The starting design is a 66-residue minibinder against Immunity protein 22 from Flavobacteriaceae. Its fourth strand pairs with a target strand, flanked by contacts from a loop and its helix. All structures and binding outcomes here are computed predictions, not laboratory measurements.

Target sequence: MDYLDKIFLWLGKTNKSQKQFDEYFELDYSEDIDNRKICGFCKDIGKKWYDEDFIGYLRFNEEMTVQTILEQVPISQDDIDKVLDKCKELKIEFVNSVYWYSGEIETPSFSKKYNDLSYIGEYNLD

Starting binder: MRRLVLELALANGGTLTITEEETERGRRVYYVRIEAPRYMQNMRVPERTFAKALPRILRLVEEIAQ

Computed backbone of the complex, before any changes:
């Protein structure tokens, strides 16, 4: 599907522990479907579930430039400058975390925080 | 349940650890941890992108290990 060749991208700084950062994405696979917990990512995208085959993330204990962290993101080289320009617009220079999702969702908000991170845009998968 | 794929001791005394987990749809996801003095990185990399991610991960390890 065409949208599976794209990623939604979030990056920024968080002081969450690794465990807290991971829990945002944690799906509840209990057999009692009606009482499953809804994780933070699901709540933030307005869904009860997301496809964990399409989520990837990276969490550092140190800060780096956006350009440096993007080296580890599966984003097309043609889109790197677009991300850098958007981050400059959003006044994001140093980051410690990034995540991407290639499943189908409604367009996230540029003004909302997702796991303490900012939504940057939709880009081509590498 | 995560299973060990690779564990390497680094020249600087750190460790590269890669584990895998099977998702509900039967696909793999890889968890990559690079741990060294004053440095820790944790990554979750889906199977779909892991083959292209691995060279980037190894380059980062080389830079960190010095």
């Amino acid at each position: 599907m065409d949208y599976l060749d794209k990623i939604f991208l979030w990056l920024g700084k968080t002081n969450k522990s690794q465990k807290q950062f991971d829990e945002y994405f944690e799906l509840d696979y209990s057999e009692d479907i009606d009482n499953r917990k809804i994780c933070g990512f699901c709540k933030d995208i307005g869904k009860k579930w997301y496809d964990e085959d399409f989520i990837g993330y990276l969490r550092f204990n140190e800060e780096m430039t956006v350009q440096t962290i993007l080296e580890q993101v599966p984003i097309s080289q043609d889109d790197i400058d677009k991300v850098l320009d958007k981050c400059k617009e959003l006044k994001i220079e140093f980051v410690n975390s990034v995540y991407w999702y290639s499943g189908e969702i409604e367009t996230p908000s540029f003004s909302k925080k997702y796991n303490d991170l900012s939504y940057i845009g939709e880009y081509n998968l590498d | 349940m995560r299973r060990l794929v690779l564990e390497l001791a680094l020249a600087n005394g750190g460790t590269l650890t890669i584990t895998e987990e099977e998702t509900e749809r039967g696909r793999r996801v890889y968890y990559v941890r690079i741990e060294a003095p004053r440095y820790m990185q944790n990554m979750r990399v889906p199977e779909r992108t892991f083959a292209k991610a691995l060279p980037r991960i190894l380059r980062l390890v080389e830079e960190i290990a010095q």

Binder Met40, Asn42 and Arg44 form backbone hydrogen bonds with target Asn61, Arg59 and Tyr57. The binder's loop lies beside the target's acidic Asp51, Glu52 and Asp53, while its helix reaches target Gln72, Pro74 and Asp126. Every mutation is in the binder, and each variant is compared with the baseline, the best design so far.

## Variant 1

Problem: Arg25 forms a salt bridge with target Asp51, and Met40 pairs with target Asn61. Classify the predicted effect of Arg25→His with Met40→His on affinity: enhancing, neutral or detrimental?

Solution: Detrimental. His25 hydrogen-bonds to target Asp53 instead, and His40 keeps a hydrogen bond to Asn61 but loses the backbone pairing. A missing salt bridge and a looser strand may both contribute.

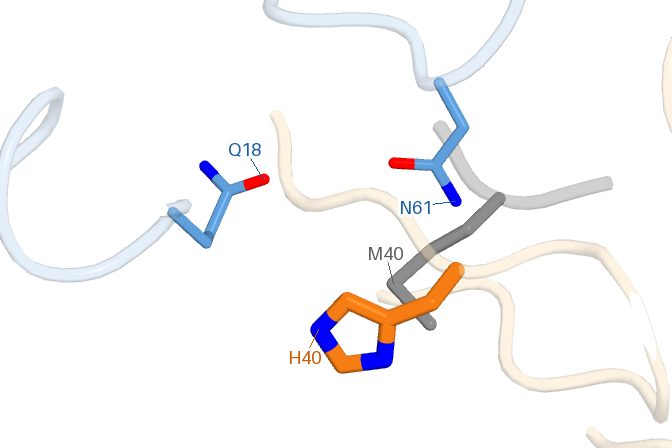
Met40→His near target Gln18 and Asn61, with the old side chain gray, the new one orange and target residues blue. In every panel, a dashed line is a polar contact in that particular model; the discussion ignores those that don't recur across predictions.

## Variant 2

Problem: Glu24 touches target Tyr29 and Glu52, and Arg27 rests against target Asp53. Tell me if Glu24→Gln with Arg27→Glu compromises predicted binding.

Solution: Yes, severely. The binder can no longer be placed reliably. Repulsion between Glu27 and the acidic patch is plausible, though neither mutation is tested alone.

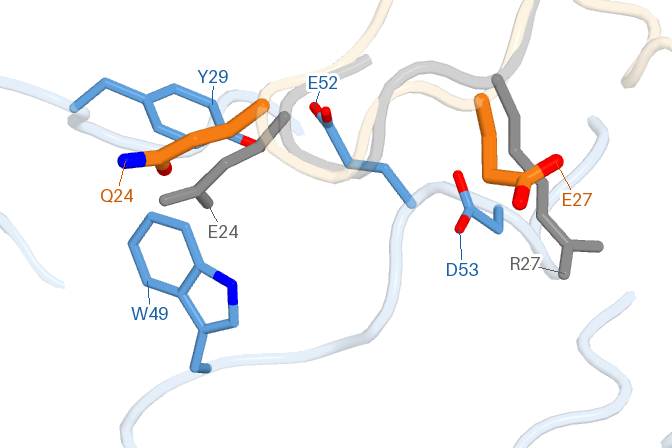
Arg27→Glu and Glu24→Gln with target Tyr29, Trp49, Glu52 and Asp53.

## Variant 3

Problem: Arg44 bonds with target Glu52, Ile55 and Tyr57, and Thr49 touches target Pro74. What do Arg44→Tyr and Thr49→Ile do to the modelled strength of the complex?

Solution: They weaken it greatly, leaving no dependable binding geometry. One possible cause is that tyrosine cannot reproduce arginine's charge and spread of hydrogen-bond donors.

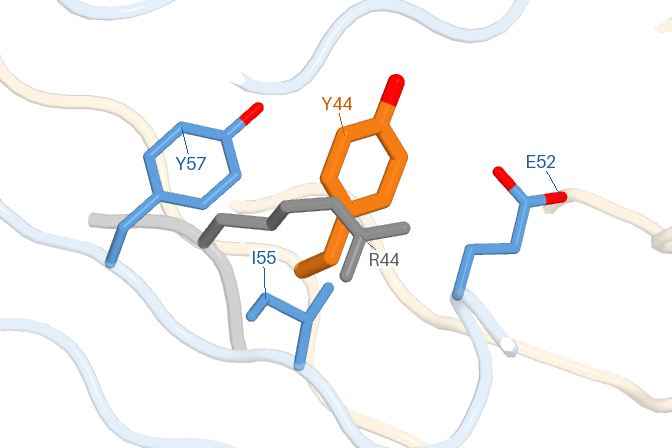
Arg44→Tyr with target Glu52, Ile55 and Tyr57.

## Variant 4

Problem: Glu24 contacts target Tyr29 and Glu52, and Asn42 hydrogen-bonds to target Gln18 and Arg59. Should I prioritize Glu24→Asp with Asn42→Ser when choosing binders to make?

Solution: No, predicted binding falls sharply. The complex is too uncertain for its contacts to explain why such modest changes cost so much.

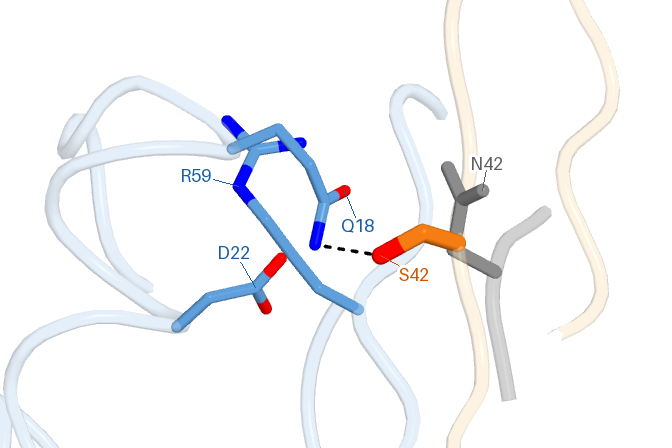
Asn42→Ser with target Gln18, Asp22 and Arg59.

## Variant 5

Problem: Met40 pairs with target Asn61, and Leu60, on the helix, only grazes target Gln72. What would you expect Met40→Leu with Leu60→Phe to do to binding, if anything?

Solution: Probably strengthen it greatly, and this becomes the baseline. Leu40 keeps the Asn61 contacts, while binder Phe60 lies against target Thr68 and Gln72. Binder Gln41 also gains a hydrogen bond to Gln72. Fuller packing against the target's helix may help, but the credit belongs to the pair.

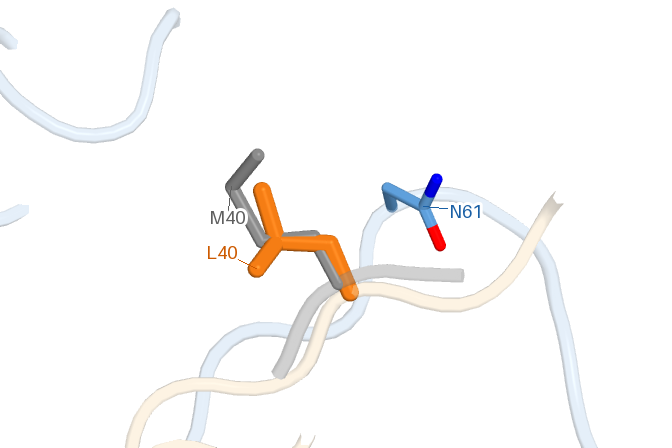
Met40→Leu with target Asn61.

## Variant 6

Problem: Glu24 touches target Tyr29, and binder Phe60 meets target Thr68 and Gln72. Classify the predicted effect of Glu24→Tyr with Phe60→Arg: enhancing, neutral or detrimental?

Solution: Enhancing, and both mutations carry forward. Tyr24 sits against Tyr29 and makes a backbone hydrogen bond to target Glu52, while Arg60 retains contact with Gln72. Removing a negative charge and adding a positive one may suit this acidic target.

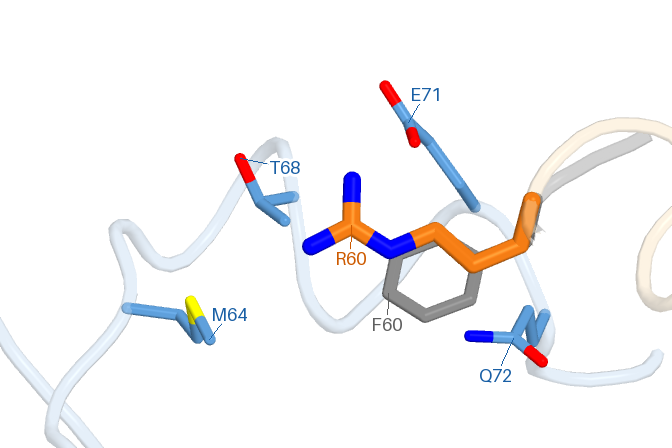
Phe60→Arg with target Met64, Thr68, Glu71 and Gln72.

## Variant 7

Problem: Asn42 pairs with the backbone of target Arg59, and Phe50 has no lasting target contact. Tell me if Asn42→Asp with Phe50→Tyr compromises binding.

Solution: No, predicted binding is about the same, and the baseline stays. Asp42 preserves the pairing and Tyr50 still makes no steady contact, which probably explains the indifference.

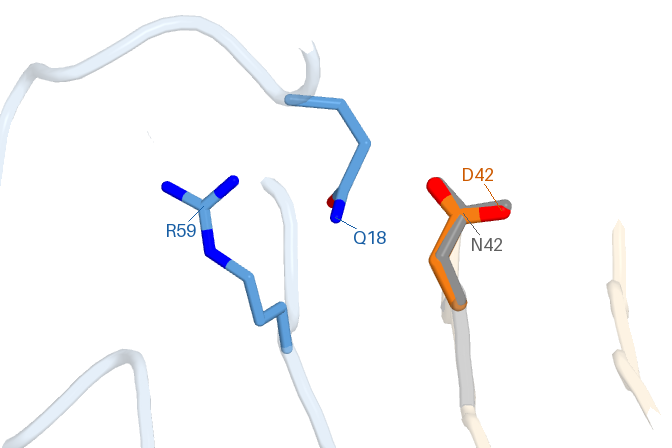
Asn42→Asp with target Gln18 and Arg59.

## Variant 8

Problem: Gln41 lies over target Leu58 and Phe60 and hydrogen-bonds to target Gln72, while Asn42 pairs with target Arg59. What do Gln41→Ser and Asn42→Asp do to the complex's predicted strength?

Solution: They weaken it greatly. Asp42 stays paired, but Ser41 reaches only target Phe60. Since Asp42 is tolerated in variant 7, serine's short reach is the likelier cause, though it is not tested alone.

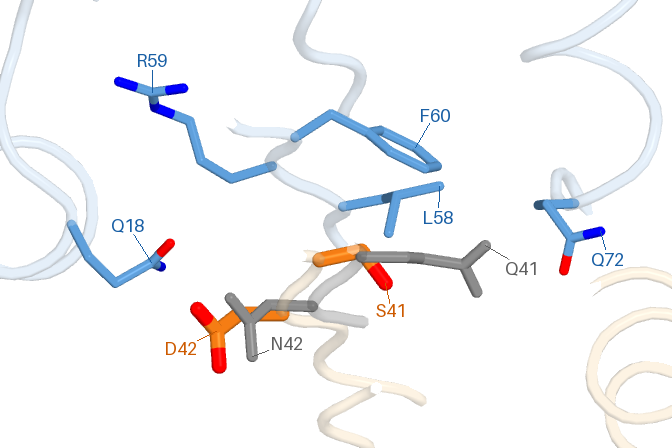
Asn42→Asp and Gln41→Ser with target Gln18, Leu58, Arg59, Phe60 and Gln72.

## Variant 9

Problem: Asn42 pairs with target Arg59, and Pro46 nestles against target Asp53, Ile55 and Gly56. Should I prioritize Asn42→Tyr with Pro46→Tyr?

Solution: No, predicted binding drops steeply, and no trustworthy arrangement emerges. Two bulky rings may crowd a strand that must lie close to the target.

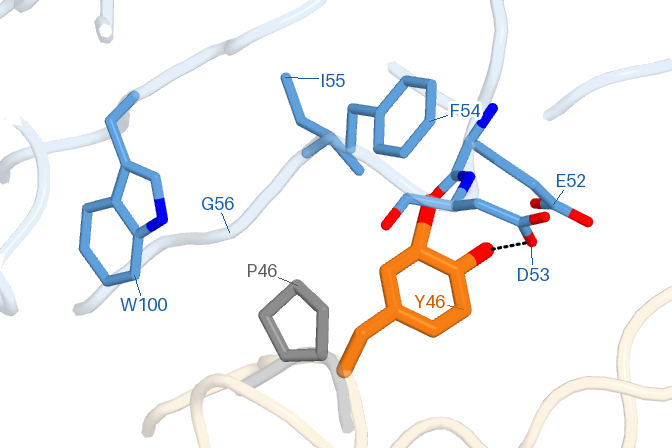
Pro46→Tyr with target Glu52 through Gly56 and Trp100.

## Variant 10

Problem: Arg44 hydrogen-bonds to target Glu52, Ile55 and Tyr57. Arg56 contacts target Gln72 and Val73 and forms a salt bridge with target Asp126. What would you expect Arg44→Pro with Arg56→Lys to do to binding?

Solution: Probably weaken it greatly. The binder's placement becomes uncertain. Proline lacks the backbone NH used in strand pairing, and lysine may not replace arginine's contacts.

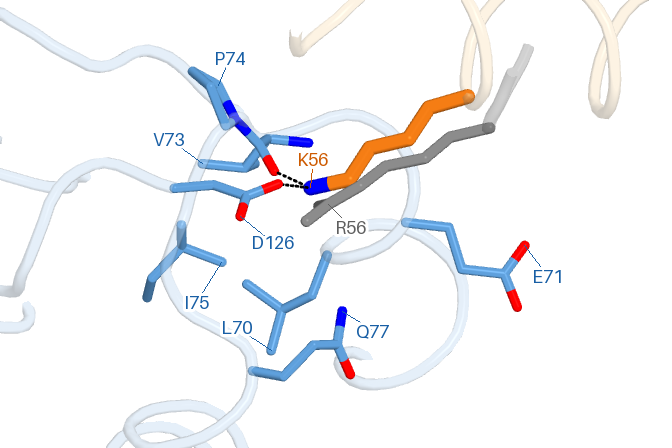
Arg56→Lys with target Glu71, Val73, Pro74 and Asp126.

## Variant 11

Problem: Gln41 and Met43 both contact target Leu58 and Gln72, and Gln41 also touches target Phe60. Classify the predicted effect of Gln41→Trp with Met43→Asn: enhancing, neutral or detrimental?

Solution: Strongly detrimental. Trp41 touches the same residues without the Gln72 hydrogen bond, and Asn43 reaches only Leu58. Losing that bond and setting a polar amide against leucine could both hurt.

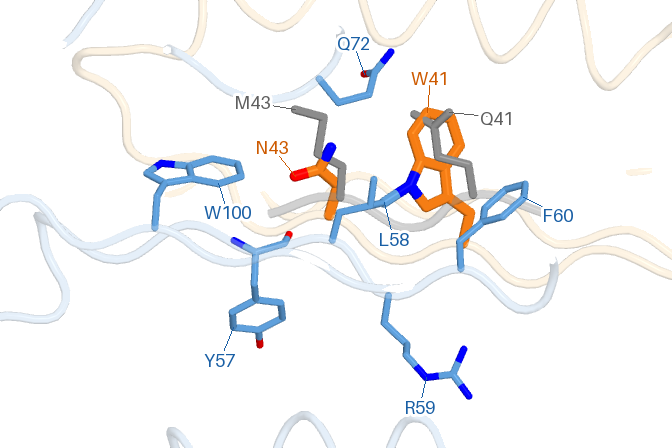
Gln41→Trp and Met43→Asn with target Leu58, Phe60, Gln72 and Trp100.

## Variant 12

Problem: Tyr39 rests on target Phe60 and Met64, and Asn42 pairs with target Arg59. Tell me if Tyr39→Asp with Asn42→His compromises predicted binding.

Solution: Yes, it does. His42 stays paired and touches target Gln18, but Asp39 merely brushes target Asn61, and binder Gln41 loses target Leu58 and Gln72. Poorer coverage of the hydrophobic patch is a plausible reason.

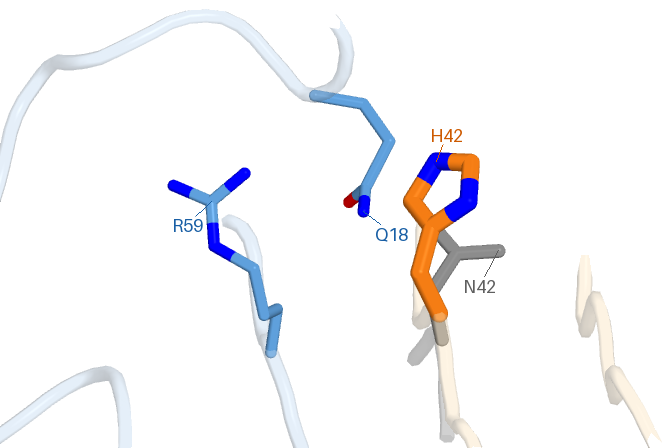
Asn42→His with target Gln18 and Arg59.

## Variant 13

Problem: Arg25 now scarcely reaches target Asp53, and Thr49 touches target Pro74 and Leu125. What do Arg25→Ser and Thr49→Glu do to the complex's modelled strength?

Solution: They strengthen it, giving a new baseline. Ser25 hydrogen-bonds to Asp53, and Glu49 keeps Pro74 while hydrogen-bonding to target Trp100. Binder Arg60 gains a salt bridge with target Glu71 and a bond to the backbone of target Thr68. Well-matched polar partners, hydroxyl to carboxylate and carboxylate to indole NH, may explain the joint gain.

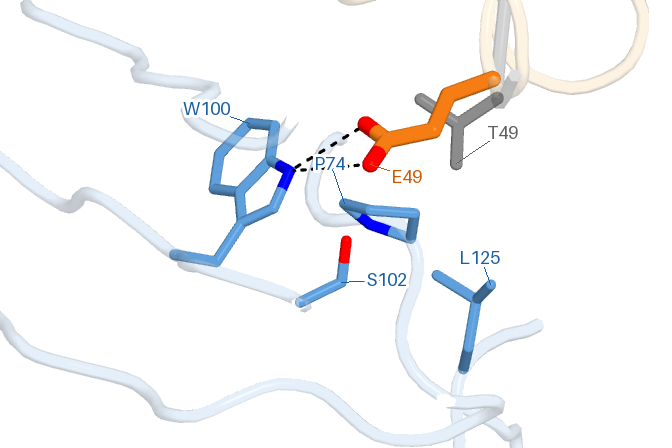
Thr49→Glu with target Pro74, Trp100, Ser102 and Leu125.

## Variant 14

Problem: Thr23 touches target Glu52 and hydrogen-bonds to target Asp53, while Gln41 contacts target Leu58, Phe60 and Gln72. Should I prioritize Thr23→Ala with Gln41→His?

Solution: No, predicted binding falls. Both new residues preserve the packing, but the hydrogen bonds to Asp53 and Gln72 vanish, suggesting that these polar links matter.

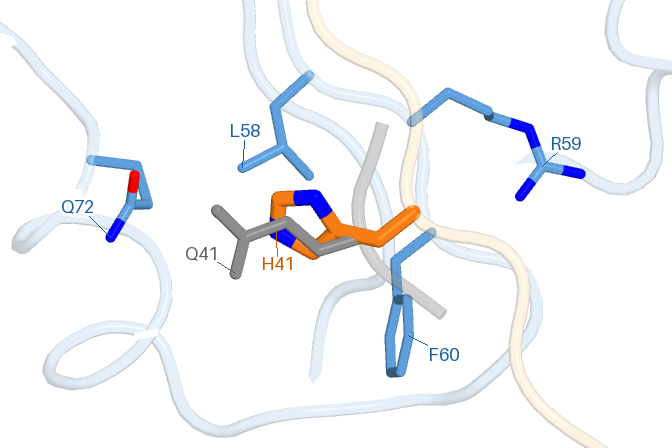
Gln41→His with target Leu58, Arg59, Phe60 and Gln72.

## Variant 15

Problem: Thr23 contacts target Glu52 and Asp53, and Pro46 sits against target Ile55 and Gly56. What would you expect Thr23→Asn with Pro46→Leu to do to binding?

Solution: Probably weaken it greatly. Asn23 keeps the Asp53 bond but loses Glu52, and Leu46 shifts to target Asp53 and Phe54. Binder Tyr24 also loses its Glu52 bond, so the fit along this target loop seems disturbed.

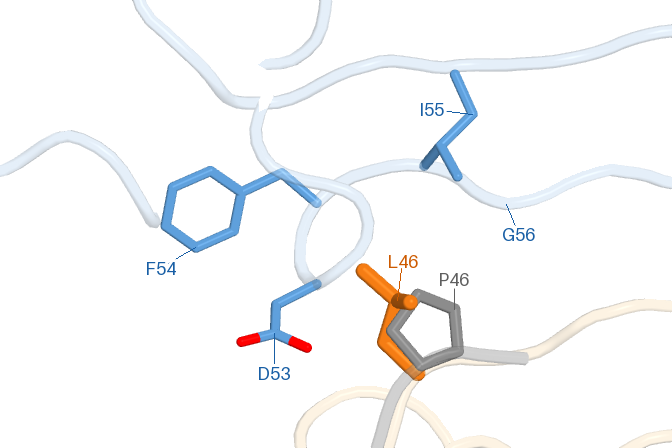
Pro46→Leu with target Asp53, Phe54, Ile55 and Gly56.

## Variant 16

Problem: Thr23 hydrogen-bonds to target Asp53, and Gln41 to target Gln72. Classify the predicted effect of Thr23→Arg with Gln41→Trp: enhancing, neutral or detrimental?

Solution: Detrimental. Arg23 forms a salt bridge with target Glu52, and Trp41 covers target Leu58, Phe60 and Gln72. These contacts apparently fail to make up for the lost hydrogen bonds.

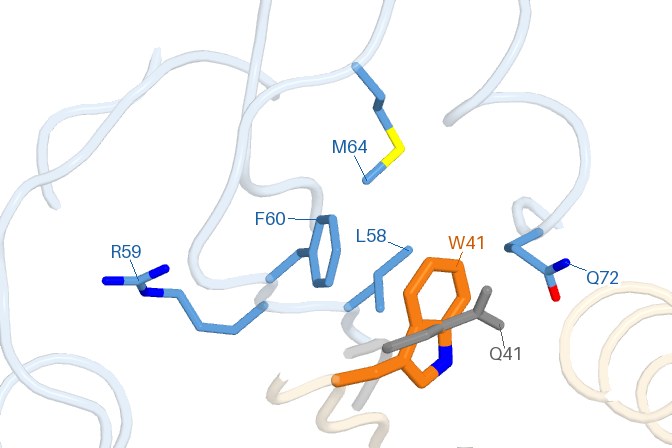
Gln41→Trp with target Leu58, Phe60, Met64 and Gln72.

## Variant 17

Problem: Tyr24 contacts target Tyr29 and Glu52, and Tyr31 just skims target Tyr57. Tell me if Tyr24→Phe with Tyr31→Ile compromises binding.

Solution: Yes, predicted binding is weaker. Phe24 keeps the same contacts and Ile31 makes no stable ones, while binder Arg60 loses target Thr68, Glu71 and Gln72. The contacts at the mutated sites do not explain this.

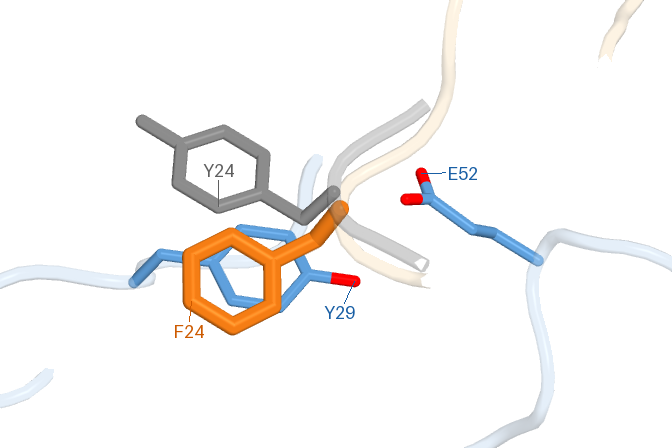
Tyr24→Phe with target Tyr29 and Glu52.

## Variant 18

Problem: Arg44 bonds with target Glu52, Ile55 and Tyr57, and Arg60 engages target Thr68, Glu71 and Gln72. What do Arg44→Trp and Arg60→Ser do to the complex's predicted strength?

Solution: They weaken it greatly, and the binder finds no convincing position. Removing both arginines probably strips away polar anchors at separate parts of the interface.

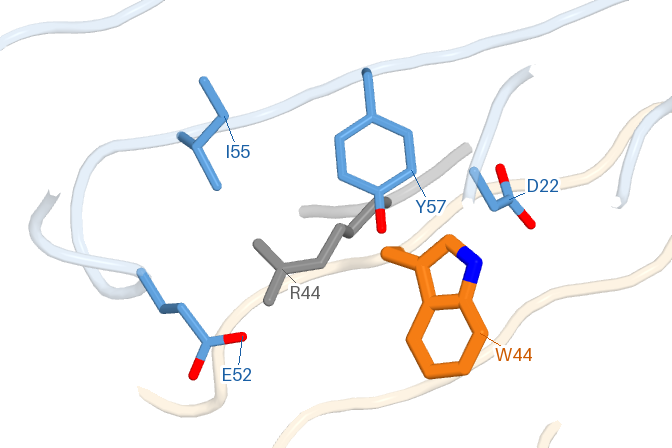
Arg44→Trp with target Asp22, Glu52, Ile55 and Tyr57.

## What the target favors

The best design is variant 13, predicted to bind far better than the start. It carries Glu24→Tyr, Arg25→Ser, Met40→Leu, Thr49→Glu and Leu60→Arg.

Final binder: MRRLVLELALANGGTLTITEEETYSGRRVYYVRIEAPRYLQNMRVPEREFAKALPRILRRVEEIAQ

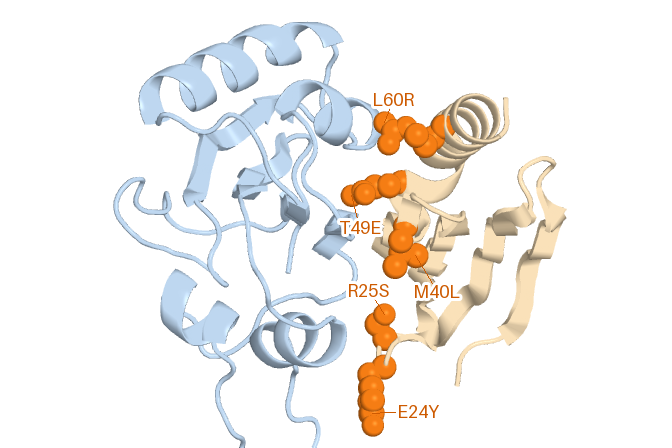
The final complex, with the target pale blue, the binder pale orange and side chains that differ from the start as orange spheres.

Because mutations come in pairs, preferences at single positions are inferences. The predictions favor a binder strand paired with target Tyr57, Arg59 and Asn61. Along it, they favor aromatic Tyr39 and nonpolar Met43 over the target's hydrophobic patch, Leu40 against target Asn61, the Gln41 amide bonded to target Gln72, Arg44 donating hydrogen bonds to the target backbone, and compact Pro46.

Beside the strand, they favor small hydroxyl side chains at binder positions 23 and 25 for target Asp53, and tyrosine at 24 against target Tyr29. On the helix, they favor glutamate at 49 for target Trp100, and arginines at 56 and 60 for target Asp126 and Glu71.

They disfavor variants that replace binder Gln41 or Arg44, enlarge Pro46, remove the Thr23 hydroxyl, or put an acid at position 27 or 39. Even on this acidic target, a side chain's fit to a specific partner appears to matter more than positive charge alone.